Researcher: The target is the probable dual-specificity RNA methyltransferase RlmN from Eubacteriales: MRESSLKELVSTNKEYKYEFFYDLSSSELTSLSDELALPPFRGRQMLEWQRKGVSDFSEMTNLSLDLREQLSDTFKRCGLAVVKELDSQDRDSIKFLYELHDRQRIETVLMRYRFGISCCISSEAGCLMGCAFCASSLAGYGRKLTSGEMFAQVAQSARLVNQRIRNVTIMGTGEPLNNLEALIDFLKRLHDPEFGLGMSYRNMTVSTCGLIDKMLVLAAEVLPITLSISLHAPNQELREQLMPIARLYHFDDLLAAAQEWTLRTGRRVTFEYALFRNVNDSREQARELASKLRGCNCHVNLIPANPVPGLGFEPSSKEKVNSFQEELSKHGINATLRRSLGLDVNAACGQLRRQLPDDKAEG

The starting minibinder is: MSEELKEMLEKLMEYFREKGVKNLPEIEKEVKKIAAIEDPTYKDFNSFARFVEERVDEDNLEPTLIMLNQIMFFFLFSKSF

The predicted pose of the binder on its target:
């Protein structure tokens, strides 16, 4: 097999049948058991270890040492390797920097709320935001994650903190709709009570910059998830200045797609609107937004942004933020003031990277 | 400009070189132009983004706009999320 031989030459001369343990579905684990001449129930045991968030085959203490060794020879990697763990000062959040089997790195963030833990995961590795630990030197941009790599972020993080994950947000590294096939497989796996974690679709949030065609493909799956759309402007003209993707996917078409999402899934859309001083925070702009959203079954997350220095954005005043929210409310638009974009923690890839190697190492 | 913006622009150029994007010399010149701005604004970045968008071939248009969007998105949010 030419591809197998080329992979062997690149990968240190040891040949593994599979790259990543979590990439195997329940049926594939069953097939693996047959292939290894194991009793059929071993496939179920391996699945249960995936669901428990196992990170190393040595943890599988209900399997013989010989079987654990056989798995270590079969798979290049059992779980995600923890490169770094950062607790917030108030202990409301934990950030994990994980390393994948190909040495790509991703961030996963857990946030504690009164109702439970929310997990924000990545759908792509090595994005343009360029985590310093993405030193694998992928030219251009990184790669799409598999559904197994998305699942492992949730299951393994839950195991590491020894707590159940109540909610998942796909908002970390990457654009999740750019990875649509793996995303759909992941959502269904996460939901499945027997083969996944039994999570309600209503506890899953997919964040997107507004890839309309892919939003409609996802809507056709009729999964009652929350779709969160980065809007950040009351009209096309301003949105183009803040979100380059708006030149391809126009404001009015995006709103129409959001209404189609609600029609097909039965779920309202959440629009994300970050407020910046003298950019998009006026009462007039709130009225315009309300006019555009009239008749749309939606919710607006207002975020009084605290921008990263570098492109001249500044935070809106508290008075401007409150006045914007009041104006939307006056026009019947449901708007909630939030500290972050679907997260209550500093979740930007660049923020974790800057804190770990340069700020926090010696501190 | 900030180190983060420099790094992201360099990764964007690495992508363009790998893909063999049309008009690469013009795009490289525009990168140097924005890199020379000491304190760029989002309007400077928007001008850069429009310049690039108008010069990439159709097969690379959506991936390019997504990457430019991700660069802008990084600067919209900070540690306080």
């Amino acid at each position: 097999m030419r591809e197998s031989s080329l992979k062997e030459l690149v990968s240190t001369n040891k040949e593994y049948k599979y790259e990543f343990f979590y990439d195997l579905s329940s049926s594939e684990l069953t097939s693996l058991s047959d292939e290894l001449a194991l009793p059929p129930f071993r496939g179920r045991q391996m699945l249960e270890w995936q669901r428990k968030g196992v990170s190393d085959f040595s943890e599988m203490t209900n399997l013989s040492l010989d079987l654990r060794e056989q798995l270590s020879d079969t798979f290049k990697r059992c779980g995600l390797a923890v490169v770094k763990e950062l607790d917030s000062q108030d202990r409301d959040s934990i950030k994990f920097l994980y390393e994948l089997h190909d040495r790509q790195r991703i961030e996963t963030v857990l946030m504690r709320y009164r109702f439970g833990i929310s997990c924000c995961i990545s759908s792509e590795a090595g994005c343009l935001m360029g985590c310093a630990f993405c030193a694998s030197s992928l030219a251009g941009y990184g790669r799409k994650l598999t559904s197994g790599e998305m699942f492992a972020q949730v299951a393994q993080s839950a195991r590491l903190v020894n707590q159940r994950i109540r909610n998942v947000t796909i908002m970390g590294t990457g654009e999740p709709l750019n990875n649509l096939e793996a995303l759909i497989d992941f959502l269904k796996r996460l939901h499945d009570p027997e083969f996944g974690l039994g999570m309600s679709y209503r506890n899953m949030t997919v964040s997107t910059c507004g890839l309309i065609d892919k939003m409609l493909v996802l809507a056709a799956e009729v999964l009652p998830i929350t779709l969160s759309i980065s809007l950040h402007a009351p009209n096309q003209e301003l949105r183009e200045q803040l979100m380059p993707i708006a030149r391809l996917y126009h404001f009015d078409d995006l709103l129409a797609a959001a209404q189609e999402w609600t029609l097909r899934t039965g779920r309202r859309v959440t629009f994300e609107y970050a407020l910046f001083r003298n950019v998009n925070d006026s009462r007039e702009q709130a009225r315009e937004l309300a006019s555009k959203l009239r008749g749309c079954n939606c919710h607006v997350n207002l975020i009084p942004a605290n921008p990263v220095p570098g492109l001249g954005f500044e935070p809106s005043s508290k008075e401007k933020v409150n006045s914007f929210q009041e104006e939307l409310s006056k026009h019947g638009i449901n708007a909630t003031l939030r500290r972050s974009l679907g997260l209550d923690v500093n979740a930007a890839c660049g923020q974790l990277r800057r804190q770990l190697p340069d700020d926090k190492a010696e501190g | 400009m900030s180190e983060e913006l420099k790094e992201m622009l360099e990764k964007l150029m690495e992508y363009f070189r790998e893909k063999g994007v049309k008009n690469l010399p013009e795009i490289e010149k525009e990168v140097k132009k924005i890199a020379a701005i000491e304190d760029p604004t989002y309007k400077d970045f928007n001008s850069f983004a429009r310049f690039v968008e108008e010069r990439v071939d159709e097969d690379n248009l959506e991936p390019t706009l997504i990457m430019l969007n991700q660069i802008m998105f990084f600067f919209l949010f900070s540690k306080s999320f």

Where do they meet?

Modeller: The binder has 81 residues, so higher numbers belong to the target. Its fourth helix lies along a largely hydrophobic target surface, including Leu242 to Tyr249 and the loop from Val308 to Phe313. Its third helix faces Arg247, and its first reaches Leu128 and Tyr141. All structures and effects here are computed predictions, not measurements.

Researcher: Should I expect Leu65→Pro to boost binding?

Modeller: No, expect a large decline. Leu65 rests against target Pro244, Ile245 and Leu248, whereas the proline variant cannot be placed reliably. Proline lacks a backbone amide hydrogen and probably disrupts the fourth helix.

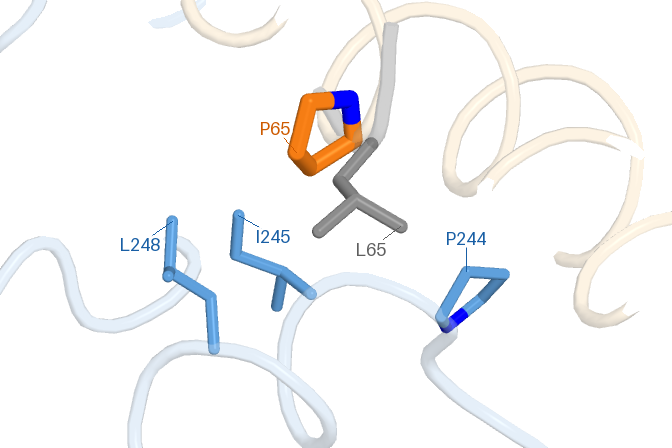
Leu65→Pro overlaid on the earlier pose near Pro244, Ile245 and Leu248, with the old side chain gray, the new orange and target residues blue. Each close-up shows one of several predicted models, with close polar atoms joined by dashes; the text counts only contacts that most of the models share.

Researcher: Does Met72→Lys give the target a stronger partner than the running best?

Modeller: No, a far weaker one is predicted. Met72 nestles against target Leu242 and Phe313; with lysine, no convincing arrangement emerges. Burying a charge among those hydrophobic residues is probably costly.

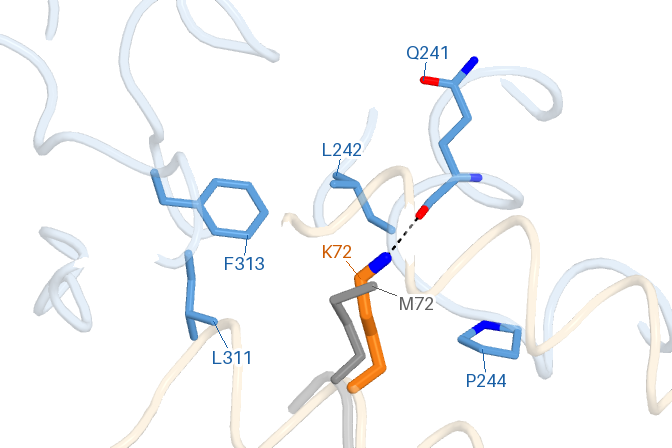
Met72→Lys near target Leu242, Pro244 and Phe313.

Researcher: Characterise the effect of Glu62→Ala.

Modeller: Unfavourable: predicted binding suffers. Glu62 touches target Leu248 and Tyr249, hydrogen bonding to the latter. Alanine only grazes Leu248 and the binder shifts, suggesting that glutamate's reach and polar tip help position it.

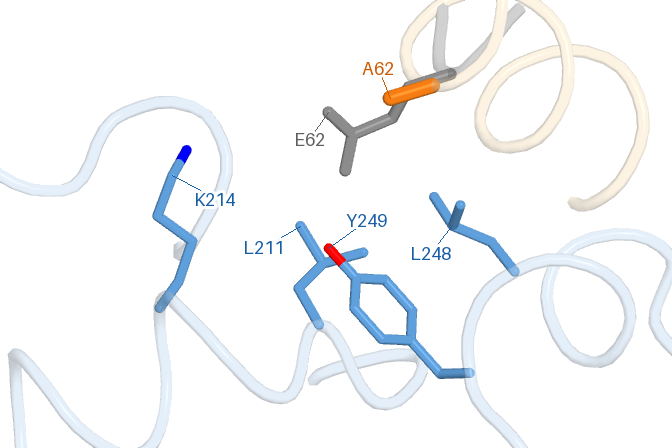
Glu62→Ala near target Leu248 and Tyr249.

Researcher: Should I expect a boost from Glu4→Pro, Tyr42→Phe and Arg50→Tyr together?

Modeller: No, expect a decline. Pro4 gives up the salt bridge to target Arg354. Phe42 keeps Leu242 and Phe313 but loses Val279 and the backbone hydrogen bond to Leu311. Tyr50 gains a hydrogen bond to Glu240. The losses may outweigh that gain, but no single mutation can be blamed.

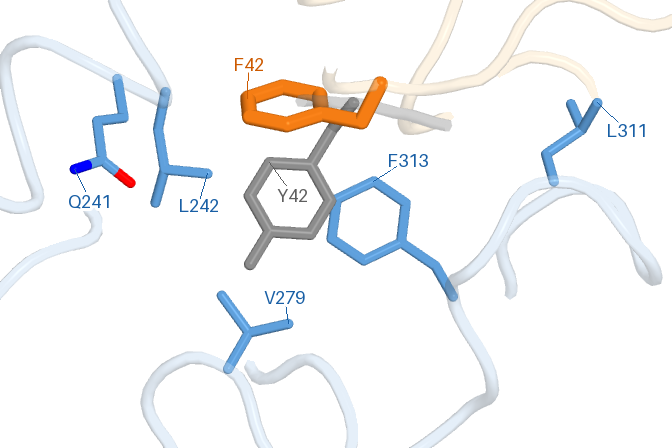
Tyr42→Phe near target Leu242, Val279, Leu311 and Phe313.

Researcher: Does Tyr15→Ala make a stronger partner?

Modeller: Yes, a stronger one is predicted, and it becomes the running best. Tyr15 leans on target Tyr141, which alanine scarcely reaches. Binder Lys19 now meets Tyr141, and Tyr42 adds Gln241. Removing the ring may let neighbours settle differently, though the contacts give no firm explanation.

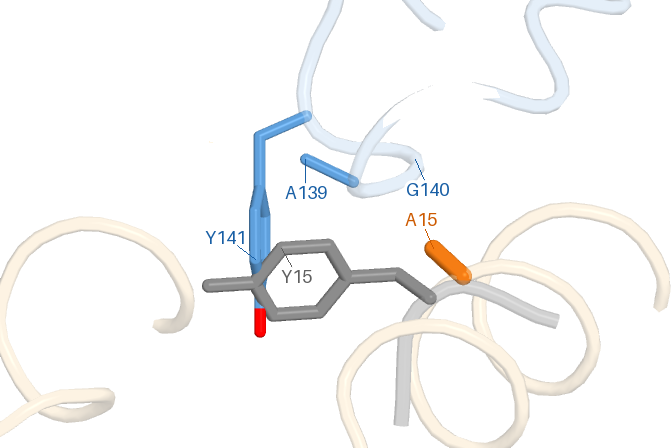
Tyr15→Ala near target Gly140 and Tyr141.

Researcher: Characterise the combination of Ala49→Ser, Ile66→Leu and Asn69→Thr.

Modeller: Favourable: predicted binding improves, and all three join Ala15 in the running best. Ser49 exchanges contact with target Pro244 for a hydrogen bond to Arg247. Leu66 meets Glu175 and Ile245 instead of Leu211. Thr69 lets go of Pro244 but preserves the hydrogen bond to Ile245's backbone. Binder Arg50 also gains a salt bridge to Glu240. Better polar pairing could contribute, but the credit belongs to the set.

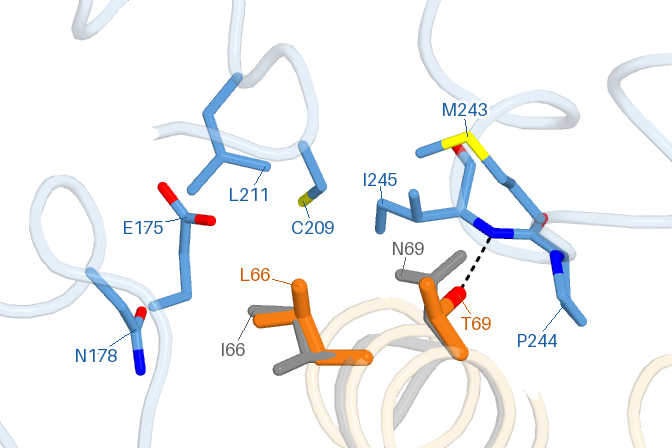
Asn69→Thr and Ile66→Leu near target Glu175, Leu211, Met243 and Ile245.

Researcher: Should I expect Glu14→Ala to help binding?

Modeller: No, expect essentially no change, so Glu14 stays. Neither side chain holds a lasting contact with the target, which probably explains the tolerance.

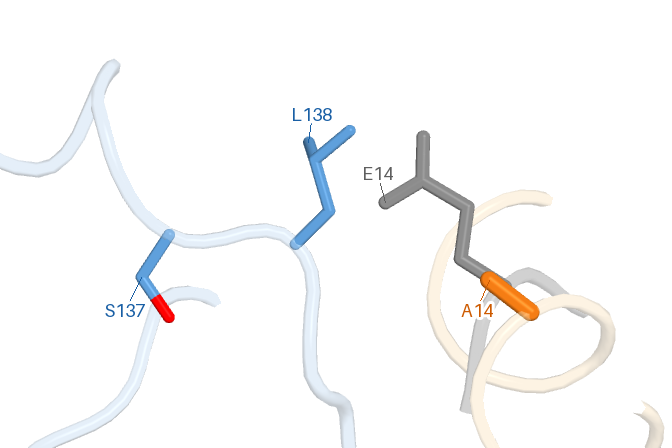
Glu14→Ala with target Ser137 and Leu138.

Researcher: Do Arg50→Glu, Leu65→Asn and Leu66→Val make a stronger partner?

Modeller: No, a much weaker one is predicted. Glu50 forms a salt bridge with target Arg247, replacing the one to Glu240. Asn65 keeps leucine's neighbours and hydrogen bonds to Pro244's backbone, while Val66 retains Glu175 and Ile245. However, the binder shifts, and Pro40 and Tyr42 lose their hold on Leu311. A polar residue in the hydrophobic patch at 65 is one plausible cause.

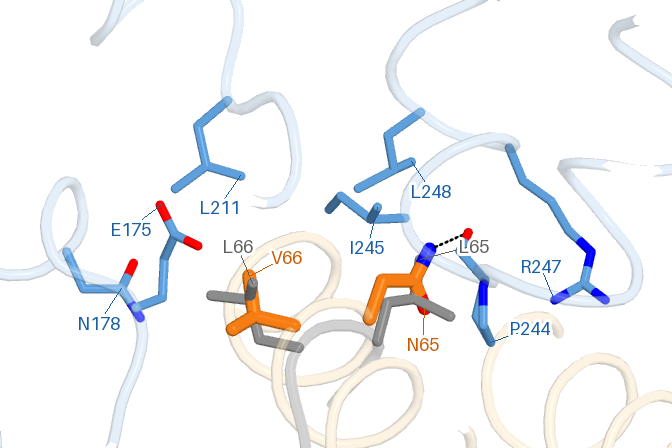
Leu66→Val and Leu65→Asn near target Glu175, Pro244, Ile245 and Leu248.

Researcher: Characterise the effect of Ser78→Gly.

Modeller: Neutral: predicted binding is about the same, and Ser78 stays. Serine hydrogen bonds to the backbone of target Asn306, while glycine merely brushes Val308. Those bonds from the binder's tail appear dispensable.

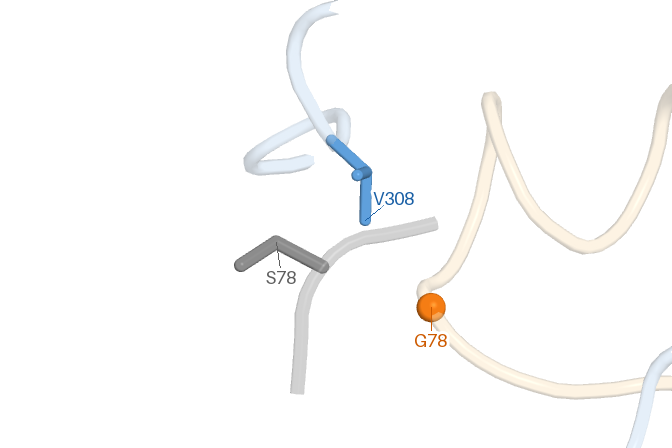
Ser78→Gly near target Val308, with the old binder overlaid on the new pose.

Researcher: Should I expect a boost from Glu14→Ala, Ala15→Tyr and Ser80→Pro?

Modeller: No, expect little change, and none is kept. The binder shifts, with Ala14, Tyr15 and Glu18 meeting target Tyr141 in place of Lys19, Pro63 and Met67. Position 80 makes no lasting contact either way. Tyr15 returns without an evident net cost, so alanine's earlier advantage may depend on its surroundings.

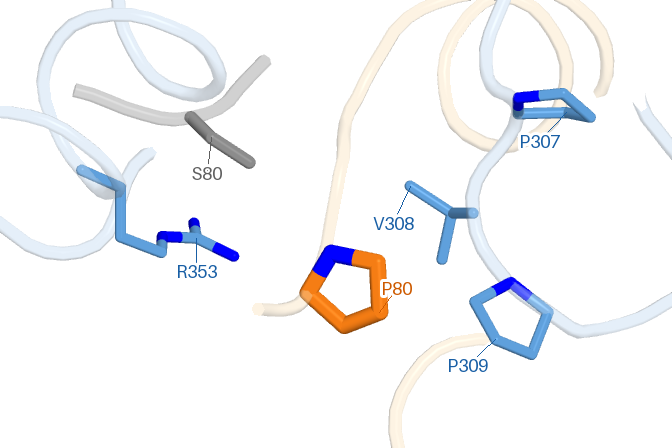
Ser80→Pro near target Pro307, Pro309 and Arg353, with the old binder overlaid on the new pose.

Researcher: Does Glu53→Asp give the target a stronger partner?

Modeller: No, a weaker one is predicted. Both acids form a salt bridge with target Arg247, but with aspartate, binder Phe73 loses Ser230 and Ser78 loses its packing against Asn306. The shorter side chain may preserve the charge pair at the expense of fit elsewhere.

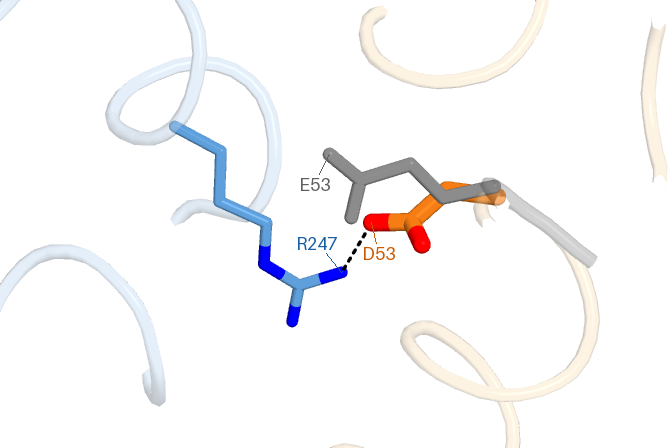
Glu53→Asp beside target Arg247.

Researcher: Characterise Tyr42→Leu, Arg50→Tyr and Lys79→Gly together.

Modeller: Neutral: predicted binding hardly changes, so the running best stands. Leu42 loses target Leu242 and Val279 but keeps Phe313 and the backbone hydrogen bond to Leu311. Tyr50 hydrogen bonds to Glu240 in place of the salt bridge. Gly79 trades Arg353 for a backbone bond to Asn306. Preserving the Leu311 bond may matter more than having a ring at 42.

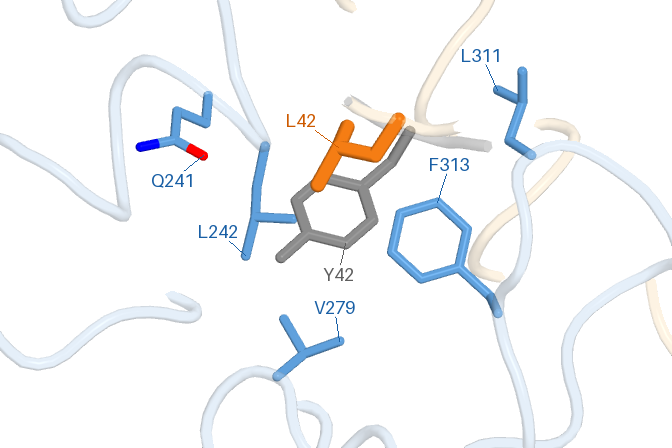
Tyr42→Leu near target Leu242, Val279, Leu311 and Phe313.

Researcher: Should I expect Glu53→Trp, Thr69→Phe and Phe75→His to boost binding?

Modeller: No, expect a steep decline. Trp53 touches target Pro244 and Arg247 but cannot form the salt bridge. Phe69 reaches Cys209 and forfeits the hydrogen bond to Ile245. His75 keeps only Leu311, losing contact with Val308 through Gly310, including a backbone hydrogen bond. The binder shifts, and any of these losses could contribute.

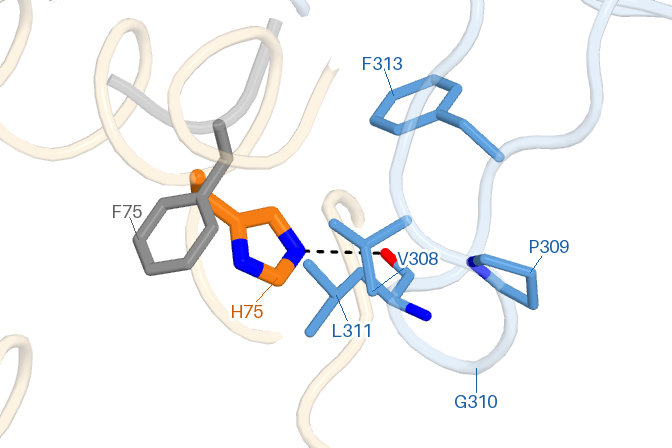
Phe75→His near target Val308, Pro309, Gly310 and Leu311.

Researcher: Does Ser49→Ile make a stronger partner?

Modeller: No, a far weaker one is predicted. Isoleucine sits against target Pro244 and loses serine's hydrogen bond to Arg247. The binder moves, pulling Pro40 and Tyr42 off Leu311. Since the earlier alanine also lacked that bond, branched bulk is probably part of the problem.

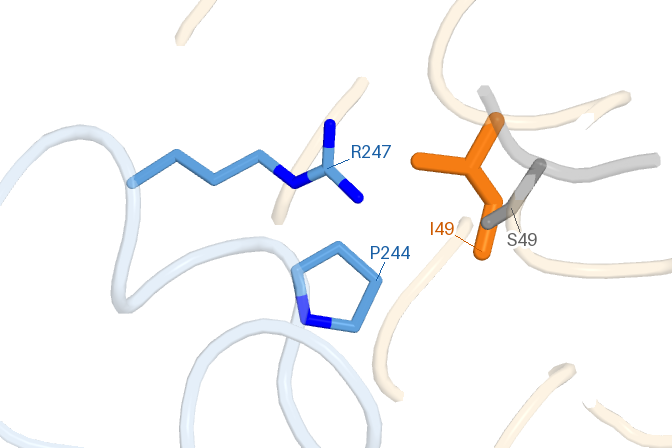
Ser49→Ile near target Pro244 and Arg247.

Researcher: Characterise Leu65→Met, Met72→Ile and Lys79→Gln together.

Modeller: Unfavourable: predicted binding suffers. Met65 keeps leucine's partners, Ile72 exchanges target Phe313 for Pro244, and Gln79 leaves Arg353, only skimming Asn306. The binder shifts, and Pro40, Tyr42 and Phe45 lose Leu311. Positions 65 and 72 remain hydrophobic, so shape may matter too, though the mutations cannot be separated.

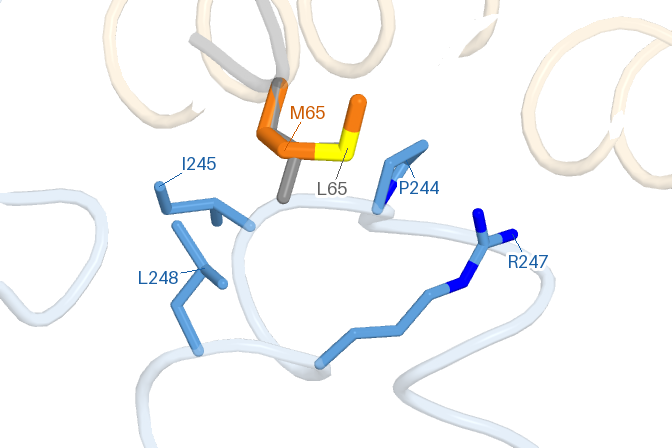
Leu65→Met near target Pro244, Ile245 and Leu248.

Researcher: Should I expect a boost from Leu61→Ile, Glu62→Ile and Leu65→Ile?

Modeller: No, expect a large decline. Ile61 and Ile65 keep the leucines' partners, but Ile62 loses target Tyr249 and hardly reaches Leu248. The binder shifts and again loses contacts with Leu311. The missing hydrogen bond echoes Glu62→Ala, and clustered beta-branched residues may also strain the helix.

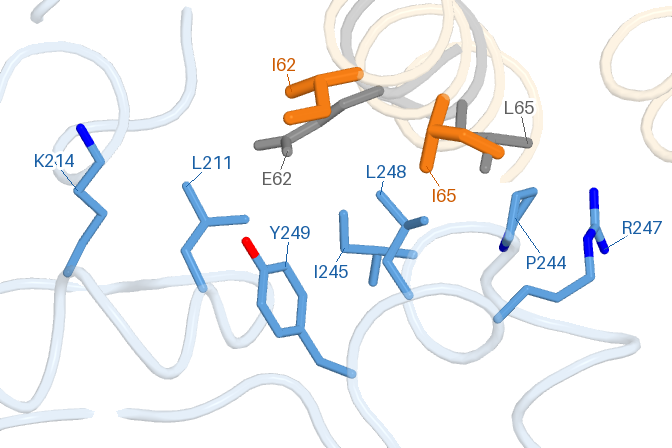
Leu65→Ile and Glu62→Ile near target Pro244, Ile245, Leu248 and Tyr249.

Researcher: Which design is best overall?

Modeller: The one carrying Tyr15→Ala, Ala49→Ser, Ile66→Leu and Asn69→Thr, predicted to bind far better than the start, with a confidently modelled interface: MSEELKEMLEKLMEAFREKGVKNLPEIEKEVKKIAAIEDPTYKDFNSFSRFVEERVDEDNLEPTLLMLTQIMFFFLFSKSF

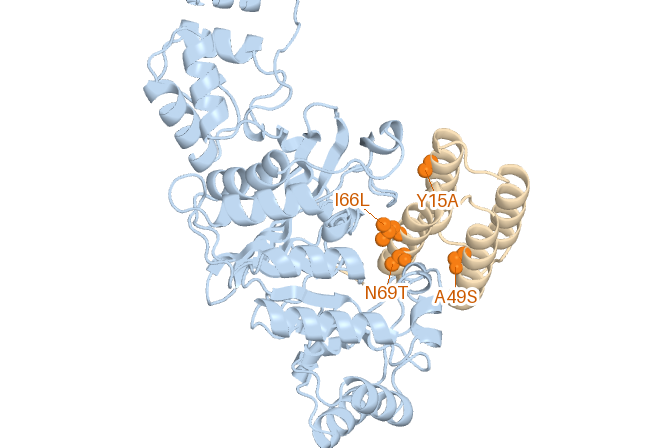
The final complex, with the target pale blue, the binder pale orange and side chains differing from the start as orange spheres.

Researcher: What does this target want from a binder?

Modeller: The predictions favour an intact fourth helix with well-fitted hydrophobic side chains: Leu65 against target Pro244, Ile245 and Leu248, and Met72 against Leu242 and Phe313. Phe75 along the Val308 loop and Leu66 against Ile245 belong to that face, though neither was varied alone. Several weaker variants lose Tyr42's backbone bond to Leu311, so it looks worth preserving.

Around that core, they favour polar groups of suitable length: Glu62 for target Tyr249, Glu53 and a small Ser49 for Arg247, and a compact Thr69 bonding to Ile245's backbone. Positions 14 and 78 appear tolerant, while alanine at 15 helps in at least one setting.

They disfavour proline at 65, lysine at 72, branched bulk at 49, shortening the acid at 53 and removing the one at 62.